User: The target is thioredoxin from Actinomyces: MPHCKALRGDDFEVAVAASELPVVVDFWAAWCGPCRQIAPAVEELAQEMQAQARFYKVDVDANPDIARMHGIKTIPTFLVFRGNQVVHRFGGARPKAAMRQEILRTLR
The starting antibody Fv is: VH: QVQLKQSGPGLVAPSQSLSITCTVSGFSLSSRRLSWVRQPPGKGLEWLGVINIFGGKDYNSALKSRLTISKDNSKSQVFLKMNSLQSEDTARYYCASLRRARIENTYWGQGTSVTVSA VL: DVLMTQSPLSLPVSLGDQASISCRSSQSLSEEYIEDGTEWYLQKPGQSPKLLIYKASNRASGVPNRFSGSGSGTDFTLKISRVEAEDLGVYYCFQYYFYPKTFGGGTKLEIK

This is the structural model for those sequences.
Amino acid sequence: MPHCKALRGDDFEVAVAASELPVVVDFWAAWCGPCRQIAPAVEELAQEMQAQARFYKVDVDANPDIARMHGIKTIPTFLVFRGNQVVHRFGGARPKAAMRQEILRTLR
Amino acid sequence: QVQLKQSGPGLVAPSQSLSITCTVSGFSLSSRRLSWVRQPPGKGLEWLGVINIFGGKDYNSALKSRLTISKDNSKSQVFLKMNSLQSEDTARYYCASLRRARIENTYWGQGTSVTVSA
Amino acid sequence: DVLMTQSPLSLPVSLGDQASISCRSSQSLSEEYIEDGTEWYLQKPGQSPKLLIYKASNRASGVPNRFSGSGSGTDFTLKISRVEAEDLGVYYCFQYYFYPKTFGGGTKLEIK
């Protein structure tokens, strides 16, 4: 069972809002080489940081509304939610350690 | 009792900006999206845009460059701003909580009549 | 953008007649995992629009059973089995699957 779970359609707002932990959302698509390259690292982070953050992924081809509403223009892009607010975003394929640091700066 | 109460000016000079406030009660802006819709006199409904529970936004393609939707959850208020108004922007402007997912009820504000005249 | 084309634009009827209103979308609204097809709204003079039909065929709470919706793909129909005076007004179809969301141009149901 993956720790970085896929979100679909109308599940996004409900799932993210229900989380007591900060939420990290990975915006990706099947055609995106860099997205596929970092996917194992994202899953590892989701498992390692599960006490600190909840991880989801959103396929932008299946969920264009969510991508448009949040201004997702390039992928991979990560949004970090705390409560009902977007508190951080970062993009591009990065090493696992770099992604961890981006997420940690929002958890303090 | 759910209510969407609108306020804002009814008469606007050409090239100026429109600002309308929609104040909601009976539900939280943390749990429902809010949309804006307008209707020119004698014409049909035109969807303007939406703001979701996280502040994510989408807009009518033709008007996107002139529209800004924002909100303040703590005040239960959603705002519509539209720049560079022209006579064809004369319309009744509504805020609405439209149907989504398993939410069957819709709620509409009373509408704000906006006239753009010299 | 998805265009929603309603016909007719004006539908004159006598009370008791059956009425049928068509809405055609420029893209299919019934593909894959679509839970929602179209919605239908009625706007009476001086009032805000009210939801009649959602997901193409489901009546909203309090809507009489003389209203029925049908259709899939690009073609959707609203029928009123016996028109009553309270049914007069302008009917709009609405799609919210594709962005931006779009209304049809409206169909005025009026007395002959």
């Amino acid at each position: 069972m993956p720790h970085c779970k896929a979100l679909r359609g109308d599940d996004f707002e409900v799932a993210v809002a229900a989380s007591e932990l900060p939420v990290v959302v990975d915006f990706w698509a099947a055609w995106c080489g860099p997205c596929r390259q970092i996917a194992p690292a994202v899953e590892e982070l989701a498992q390692e940081m599960q006490a600190q953050a909840r991880f989801y992924k959103v396929d932008v081809d299946a969920n264009p509304d969510i991508a448009r509403m949040h201004g997702i223009k390039t992928i991979p892009t990560f949004l970090v939610f705390r409560g009902n607010q977007v508190v951080h975003r970062f993009g591009g394929a990065r090493p696992k350690a770099a992604m961890r640091q981006e997420i940690l700066r929002t958890l303090r | 009792q759910v209510q969407l109460k609108q306020s804002g000016p009814g008469l606007v000079a050409p090239s100026q900006s429109l600002s309308i406030t929609c104040t909601v009660s009976g539900f939280s802006l943390s749990s429902r999206r809010l949309s804006w819709v307008r209707q020119p006199p004698g014409k049909g409904l035109e969807w303007l845009g939406v703001i979701n529970i996280f502040g994510g936004k989408d807009y009518n393609s033709a008007l996107k460059s002139r529209l800004t939707i924002s909100k303040d959850n703590s005040k239960s208020q959603v705002f519509l701003k539209m720049n560079s108004l022209q006579s064809e922007d004369t319309a009744r402007y509504y805020c609405a909580s439209l149907r989504r997912a398993r939410i069957e009820n819709t709620y509409w504000g009373q509408g704000t009549s906006v006239t753009v005249s010299a | 953008d998805v265009l929603m084309t309603q016909s007719p634009l004006s539908l004159p009827v006598s009370l008791g007649d059956q009425a049928s209103i068509s809405c055609r979308s420029s893209q299919s609204l019934s593909e894959e995992y679509i839970e929602d097809g179209t919605e239908w709204y009625l706007q009476k003079p001086g009032q805000s629009p009210k939801l009649l039909i959602y997901k193409a065929s489901n009546r909203a709470s309090g809507v009489p059973n003389r209203f029925s919706g049908s259709g899939s793909g690009t073609d959707f129909t609203l029928k009123i089995s016996r028109v009553e005076a309270e049914d007069l007004g302008v009917y709009y179809c609405f799609q919210y699957y594709f962005y931006p969301k779009t209304f049809g141009g409206g169909t005025k149901l009026e007395i002959k």
How does it sit?

Expert: It lies across two target helices, one carrying Glu13, the other Arg68 and Met69. With each chain numbered sequentially, VH Phe54 packs into a largely hydrophobic patch, VH Arg33 pairs with target Glu13, and VH Asp58 with target Arg68. VL Tyr99 rests on the second helix. Every structure and outcome here is computed, and no binding has been measured.

User: Give a verdict on VH F54G+R100V: tighter, looser, or the same?

Expert: Looser, by prediction. VH Phe54 packs against target Phe12, Val16, Phe81 and their neighbours, while VH Arg100 only grazes the surface. The mutant has no reliable pose, so its contacts are unknown.

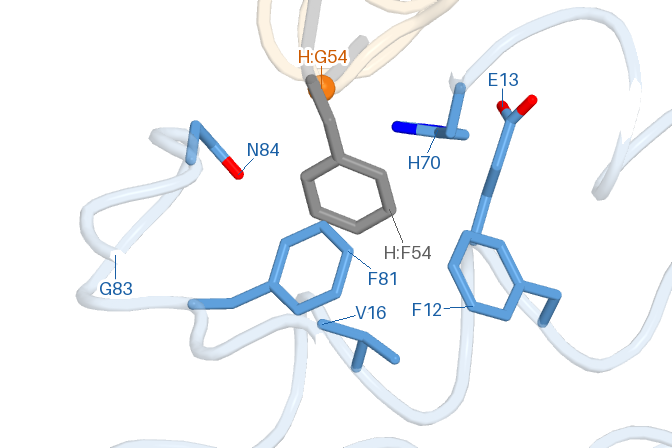
VH F54G overlaid on the parent pose near target Phe12, Val16 and Phe81, with the old side chain gray, the new orange and target residues blue. The close-ups each come from a single predicted structure, whose polar contacts are dashed; the discussion ignores those that don't recur across predictions.

User: What is the expected outcome of VH F54G alone?

Expert: Probably diminished binding, again without a dependable pose. This change is enough to do harm by itself, presumably because glycine leaves the hydrophobic patch uncovered and makes CDR-H2 more flexible.

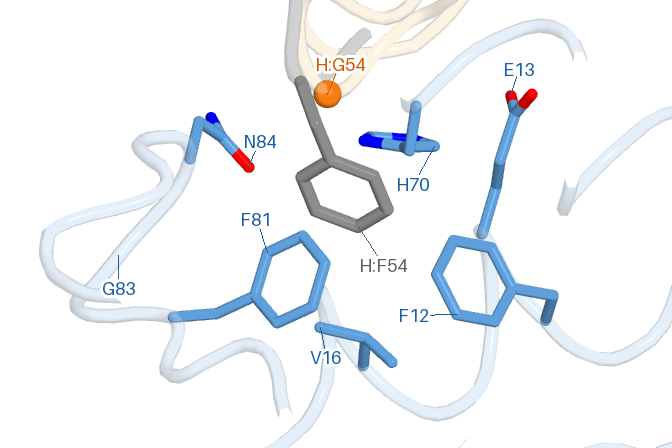
VH F54G overlaid on the parent pose beside target Phe12, His70 and Phe81.

User: Is VH N52R+F54P a stronger binder, a weaker one, or no different?

Expert: A weaker binder in the prediction, with no settled placement. VH Asn52 normally hydrogen-bonds to target His70. Arginine may be too long there, and proline cannot match the reach of the ring at 54, but their effects cannot be separated.

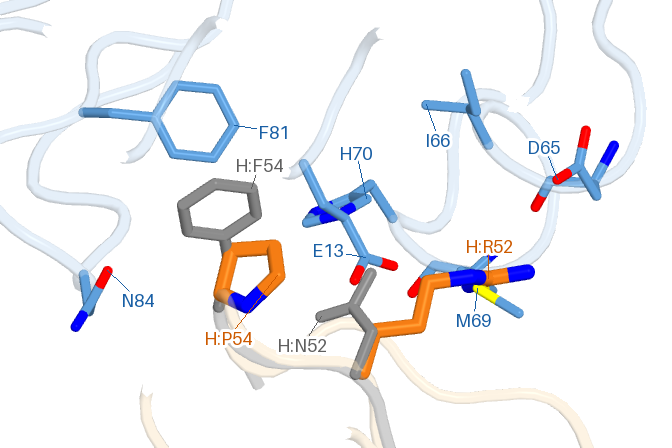
VH N52R+F54P overlaid on the parent pose near target Glu13, Met69 and His70.

User: Your verdict on VH D58N?

Expert: Predicted to be looser. VH Asp58 forms a salt bridge with target Arg68, and the mutant has no trustworthy pose. Asparagine is similar in size but neutral, which suggests that the charge matters.

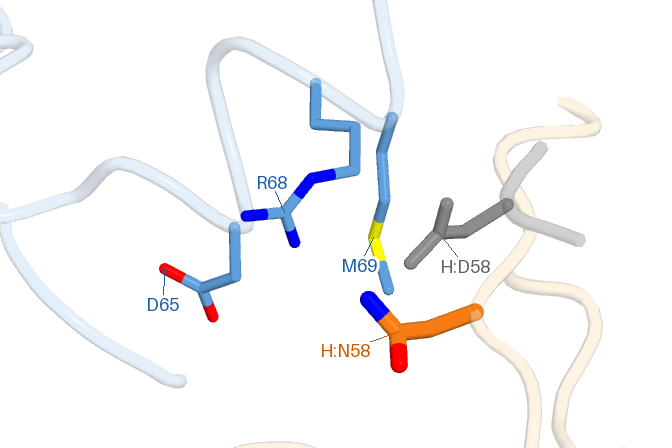
VH D58N with target Asp65, Arg68 and Met69.

User: What should I expect from VH F54Y + VL Y99M?

Expert: Binding is expected to fall, and the pose is uncertain. Tyrosine adds a hydroxyl at the hydrophobic patch, while methionine replaces the VL ring lying on target Asp65, Arg68 and Met69. Either could be responsible.

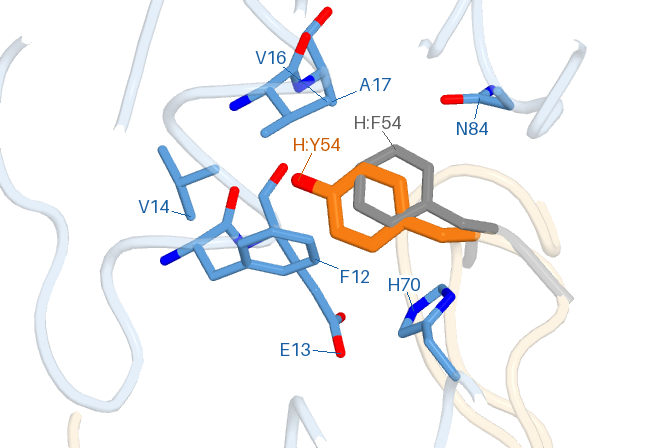
VH F54Y overlaid on the parent pose near target Phe12, Val16 and Ala17.

User: How would you classify VH F54D+R100K?

Expert: As a predicted weaker binder, with no clear pose. Lysine preserves the charge at VH 100. Aspartate seems the harsher change, since it would put a negative charge among hydrophobic residues and near target Glu13.

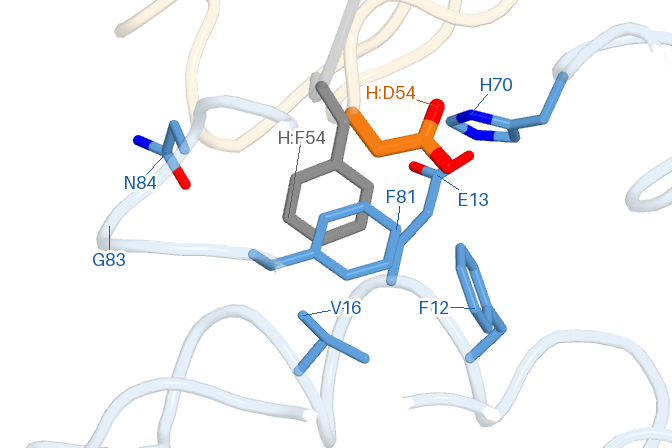
VH F54D overlaid on the parent pose beside target Phe12, Glu13 and Phe81.

User: Is VL Y99V tighter, looser, or the same?

Expert: About the same, as modelled. Valine keeps the contact with target Arg68 but gives up Asp65 and Met69, while VH Asp58 now leans on Met69. The ring appears dispensable, though the parent sequence stays as it is.

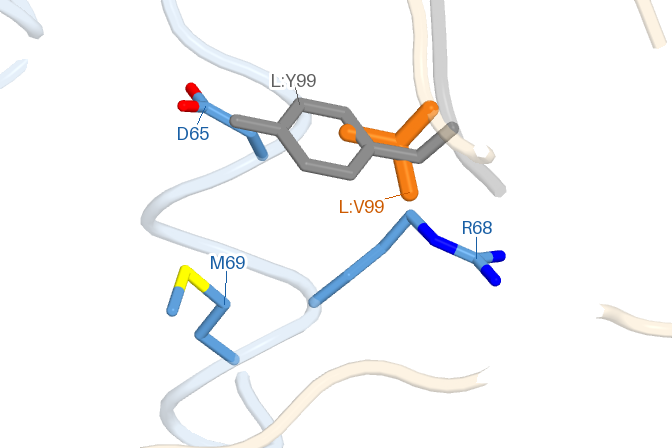
VL Y99V with target Asp65, Arg68 and Met69.

User: What is the likely outcome of VH S30H?

Expert: Probably unchanged binding in the model, so it is not adopted. Serine already hydrogen-bonds to target Asn84, and histidine adds packing and a backbone hydrogen bond there. VH Arg100 gains a salt bridge to target Glu13, while VL Tyr99 loses touch with target Met69. The gains and losses may cancel.

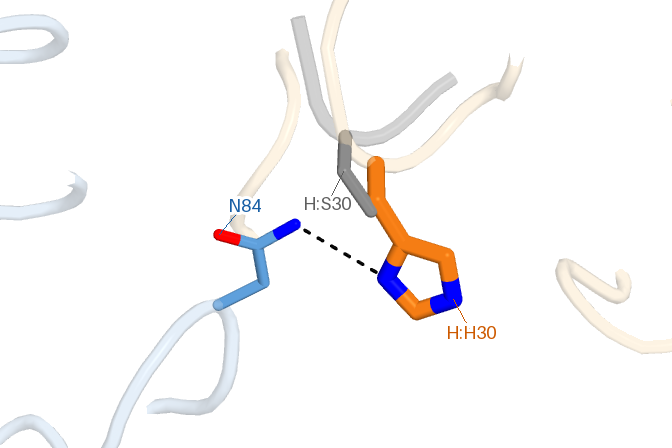
VH S30H beside target Asn84.

User: Stronger, weaker, or no change for VH K57E?

Expert: Computed to be weaker, without a reliable pose. VH Lys57 only brushes target Arg68 and Met69, so its contacts do not explain this. Reversing the charge might be unfavorable against a site rich in acidic residues.

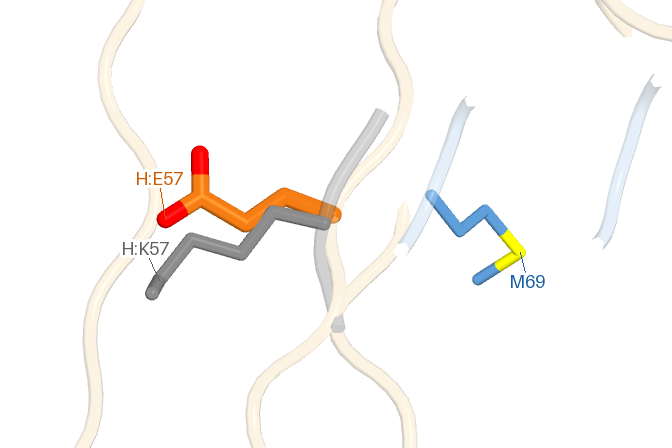
VH K57E near target Met69.

User: And the verdict on VL F98K?

Expert: Tighter, by prediction, and this becomes the parent sequence. Neither residue makes a lasting contact with the target, so any effect is presumably indirect, perhaps through the shape or charge of CDR-L3.

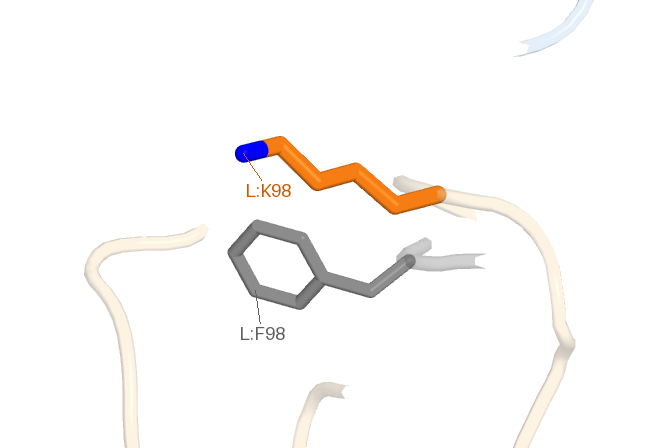
VL F98K, with no target residue close enough to draw.

User: What do you expect of VL I34H?

Expert: Predicted binding is essentially unchanged, and the parent sequence stands. Isoleucine skims target Asp10, and histidine skims Asp65 instead. Neither takes hold of these acidic side chains.

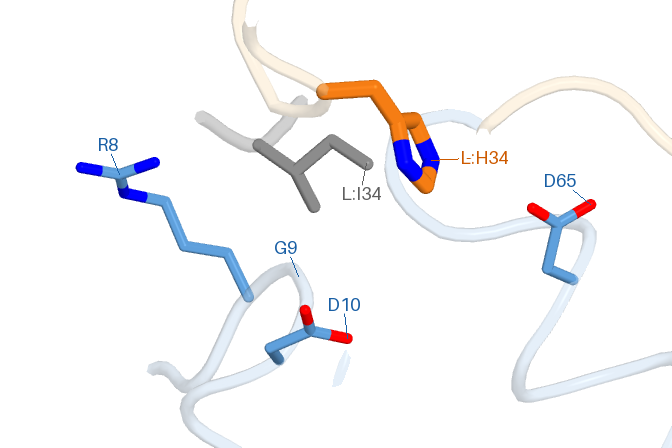
VL I34H near target Asp10 and Asp65.

User: Where does VH I53F+R100Y fall?

Expert: It is a predicted stronger binder and the new parent sequence. VH Ile53 packs only on target Glu13, whereas phenylalanine extends along the helix to Val14 and Ala17 and adds a backbone hydrogen bond to Glu13. VH Arg100, salt-bridged to Glu13 in the parent, gives way to a tyrosine that hydrogen-bonds to it and still packs against it. Broader coverage of the helix may outweigh the lost charge pair and a new close approach of VL Glu35 to target Asp10, but credit belongs to both changes together.

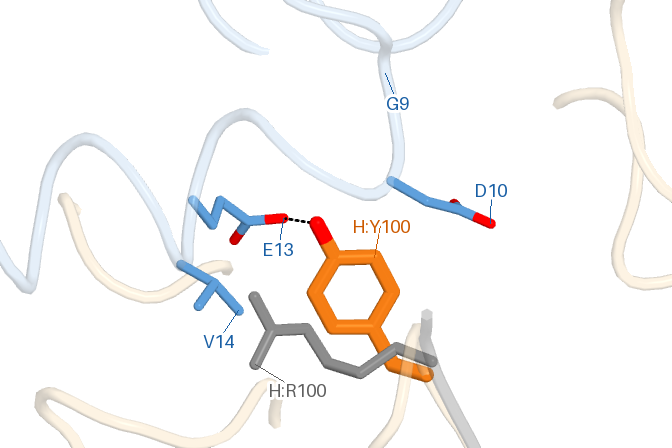
VH R100Y with target Asp10, Glu13 and Val14.

User: Tighter, looser, or the same with VH G56Y + VL Y33F?

Expert: Looser in the model. VH Tyr56 packs on target Met69, His70 and Val86, where glycine makes little contact. VL Phe33 keeps the contact with target Ala62 and adds packing and a backbone hydrogen bond at Arg8. However, VH Tyr100 loses its hydrogen bond to target Glu13, so the added contacts may come at the cost of a shifted fit.

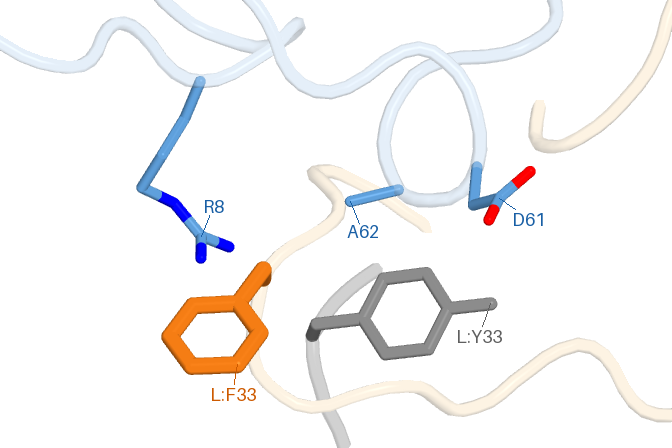
VL Y33F near target Arg8, Asp61 and Ala62.

User: What outcome is expected for VL I34R+K98P?

Expert: Probably improved binding, and the parent sequence takes both changes on that prediction. Where isoleucine scarcely reaches the target, VL Arg34 packs on Asp10, hydrogen-bonds to Asn63 and forms a salt bridge with Asp65. A long, positive side chain suits this acidic stretch. VL Glu35 no longer crowds target Asp10, and VH Tyr100 gains a hydrogen bond to the target Phe12 backbone, though VH Asn52 loses one to Glu13. VL Pro98 has no stable contact but could help by stiffening its loop.

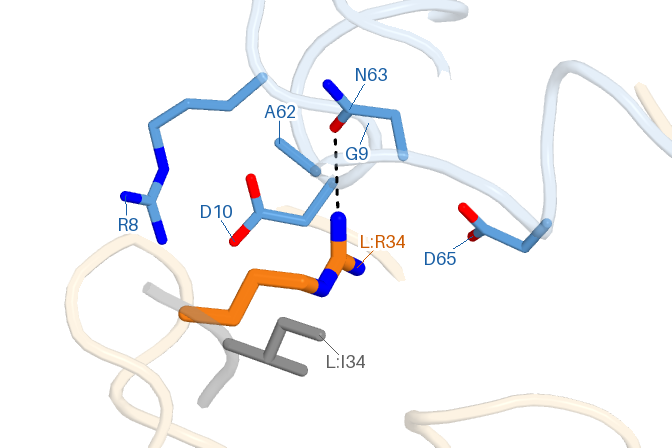
VL I34R with target Asp10, Asn63 and Asp65.

User: Which category fits VH S30H+R33F?

Expert: A much weaker binder, as predicted. VH His30 hydrogen-bonds to target Asn84, but VH Phe33 loses arginine's salt bridge to Glu13 and its packing on Met69. VH Phe53 and Tyr100 also lose hydrogen bonds to the Glu13 helix. Since S30H alone is neutral in the starting design, losing the arginine is the likelier cause.

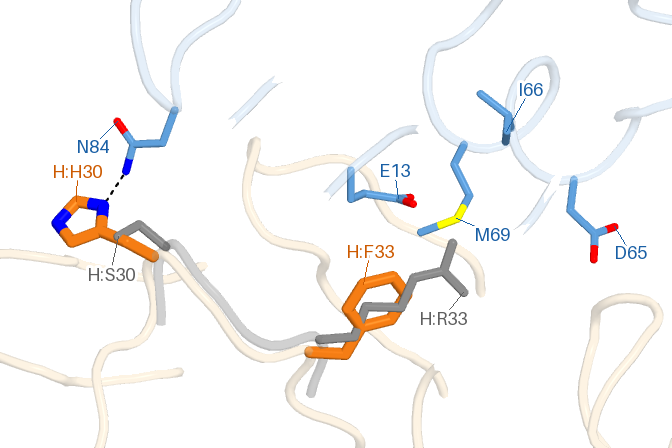
VH S30H+R33F with target Glu13, Met69 and Asn84.

User: What is the verdict on VH F53V+D58N?

Expert: Predicted to be far looser. VH Val53 holds on to target Glu13 but falls short of Val14 and Ala17, and VH Asn58 loses the salt bridge to Arg68. VH Arg33 gains a salt bridge to target Asp10 but stops packing on Glu13 and Met69, and VH Lys57 loses its backbone hydrogen bond to Met69. The harm fits the result for D58N alone, though valine may contribute.

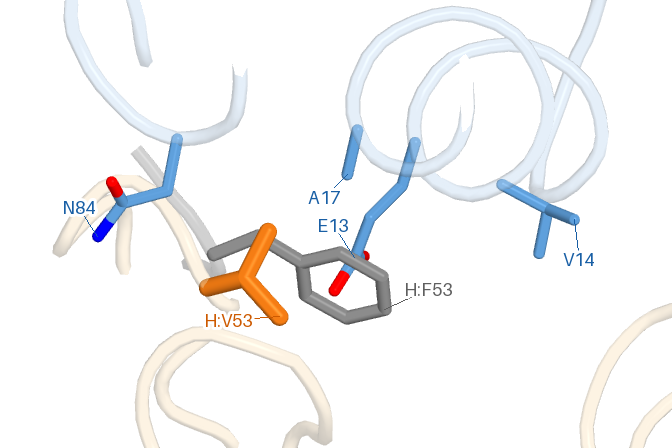
VH F53V beside target Glu13, Val14 and Ala17.

User: And the expected result of VH F54P+Y100F?

Expert: Binding is expected to drop sharply, and no credible pose emerges. Proline removes the ring from the hydrophobic patch. Phenylalanine removes the hydroxyl of VH Tyr100, a residue that hydrogen-bonds to target Glu13 and the backbone at Gly9, Phe12 and Glu13. Both losses plausibly matter.

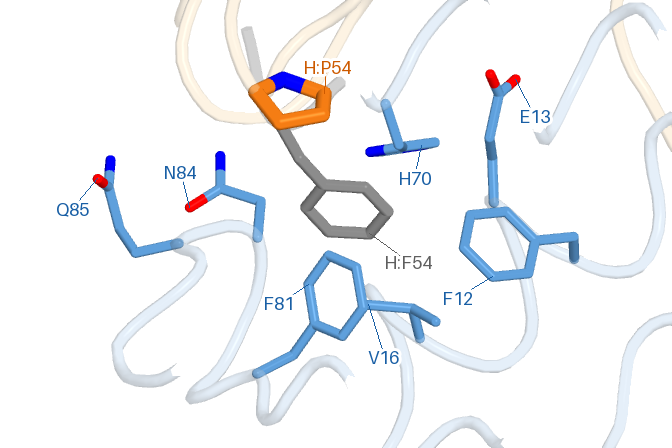
VH F54P overlaid on the parent pose near target Phe12, Val16 and Phe81.

User: Which design comes out best, and what does this target want?

Expert: The best carries VH I53F+R100Y and VL I34R+F98P relative to the start. It is predicted to bind far better, with moderate confidence in its interface.
Its sequence is: VH: QVQLKQSGPGLVAPSQSLSITCTVSGFSLSSRRLSWVRQPPGKGLEWLGVINFFGGKDYNSALKSRLTISKDNSKSQVFLKMNSLQSEDTARYYCASLRYARIENTYWGQGTSVTVSA VL: DVLMTQSPLSLPVSLGDQASISCRSSQSLSEEYREDGTEWYLQKPGQSPKLLIYKASNRASGVPNRFSGSGSGTDFTLKISRVEAEDLGVYYCFQYYPYPKTFGGGTKLEIK

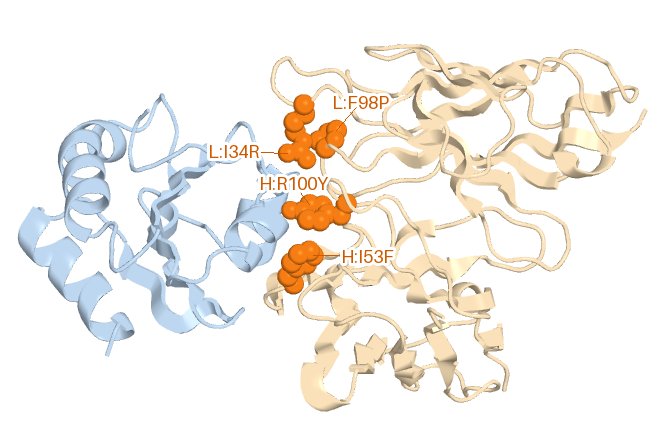
The final complex, with the target pale blue, the binder pale orange and side chains that differ from the start as orange spheres.

The predictions favor aromatic coverage of the target's Glu13 helix. That means phenylalanine at VH 54 on the patch around Phe12, Val16 and Phe81, together with VH Phe53 reaching Val14 and Ala17 and VH Tyr100 supplying hydrogen bonds. Around these they favor complementary charges: VH Arg33 for target Glu13, VH Asp58 for target Arg68, and VL Arg34 for target Asp65.

VH 30 and VL 99 tolerate the single changes tried, and VL 98 can matter without steady contact. Avoid replacing VH Phe54, since every mutant lacking it fares worse, and avoid neutralizing the salt bridges at VH 33 and 58 or making VH 57 acidic. Extra contacts alone do not ensure better predicted binding, particularly when existing hydrogen bonds to the Glu13 helix are lost.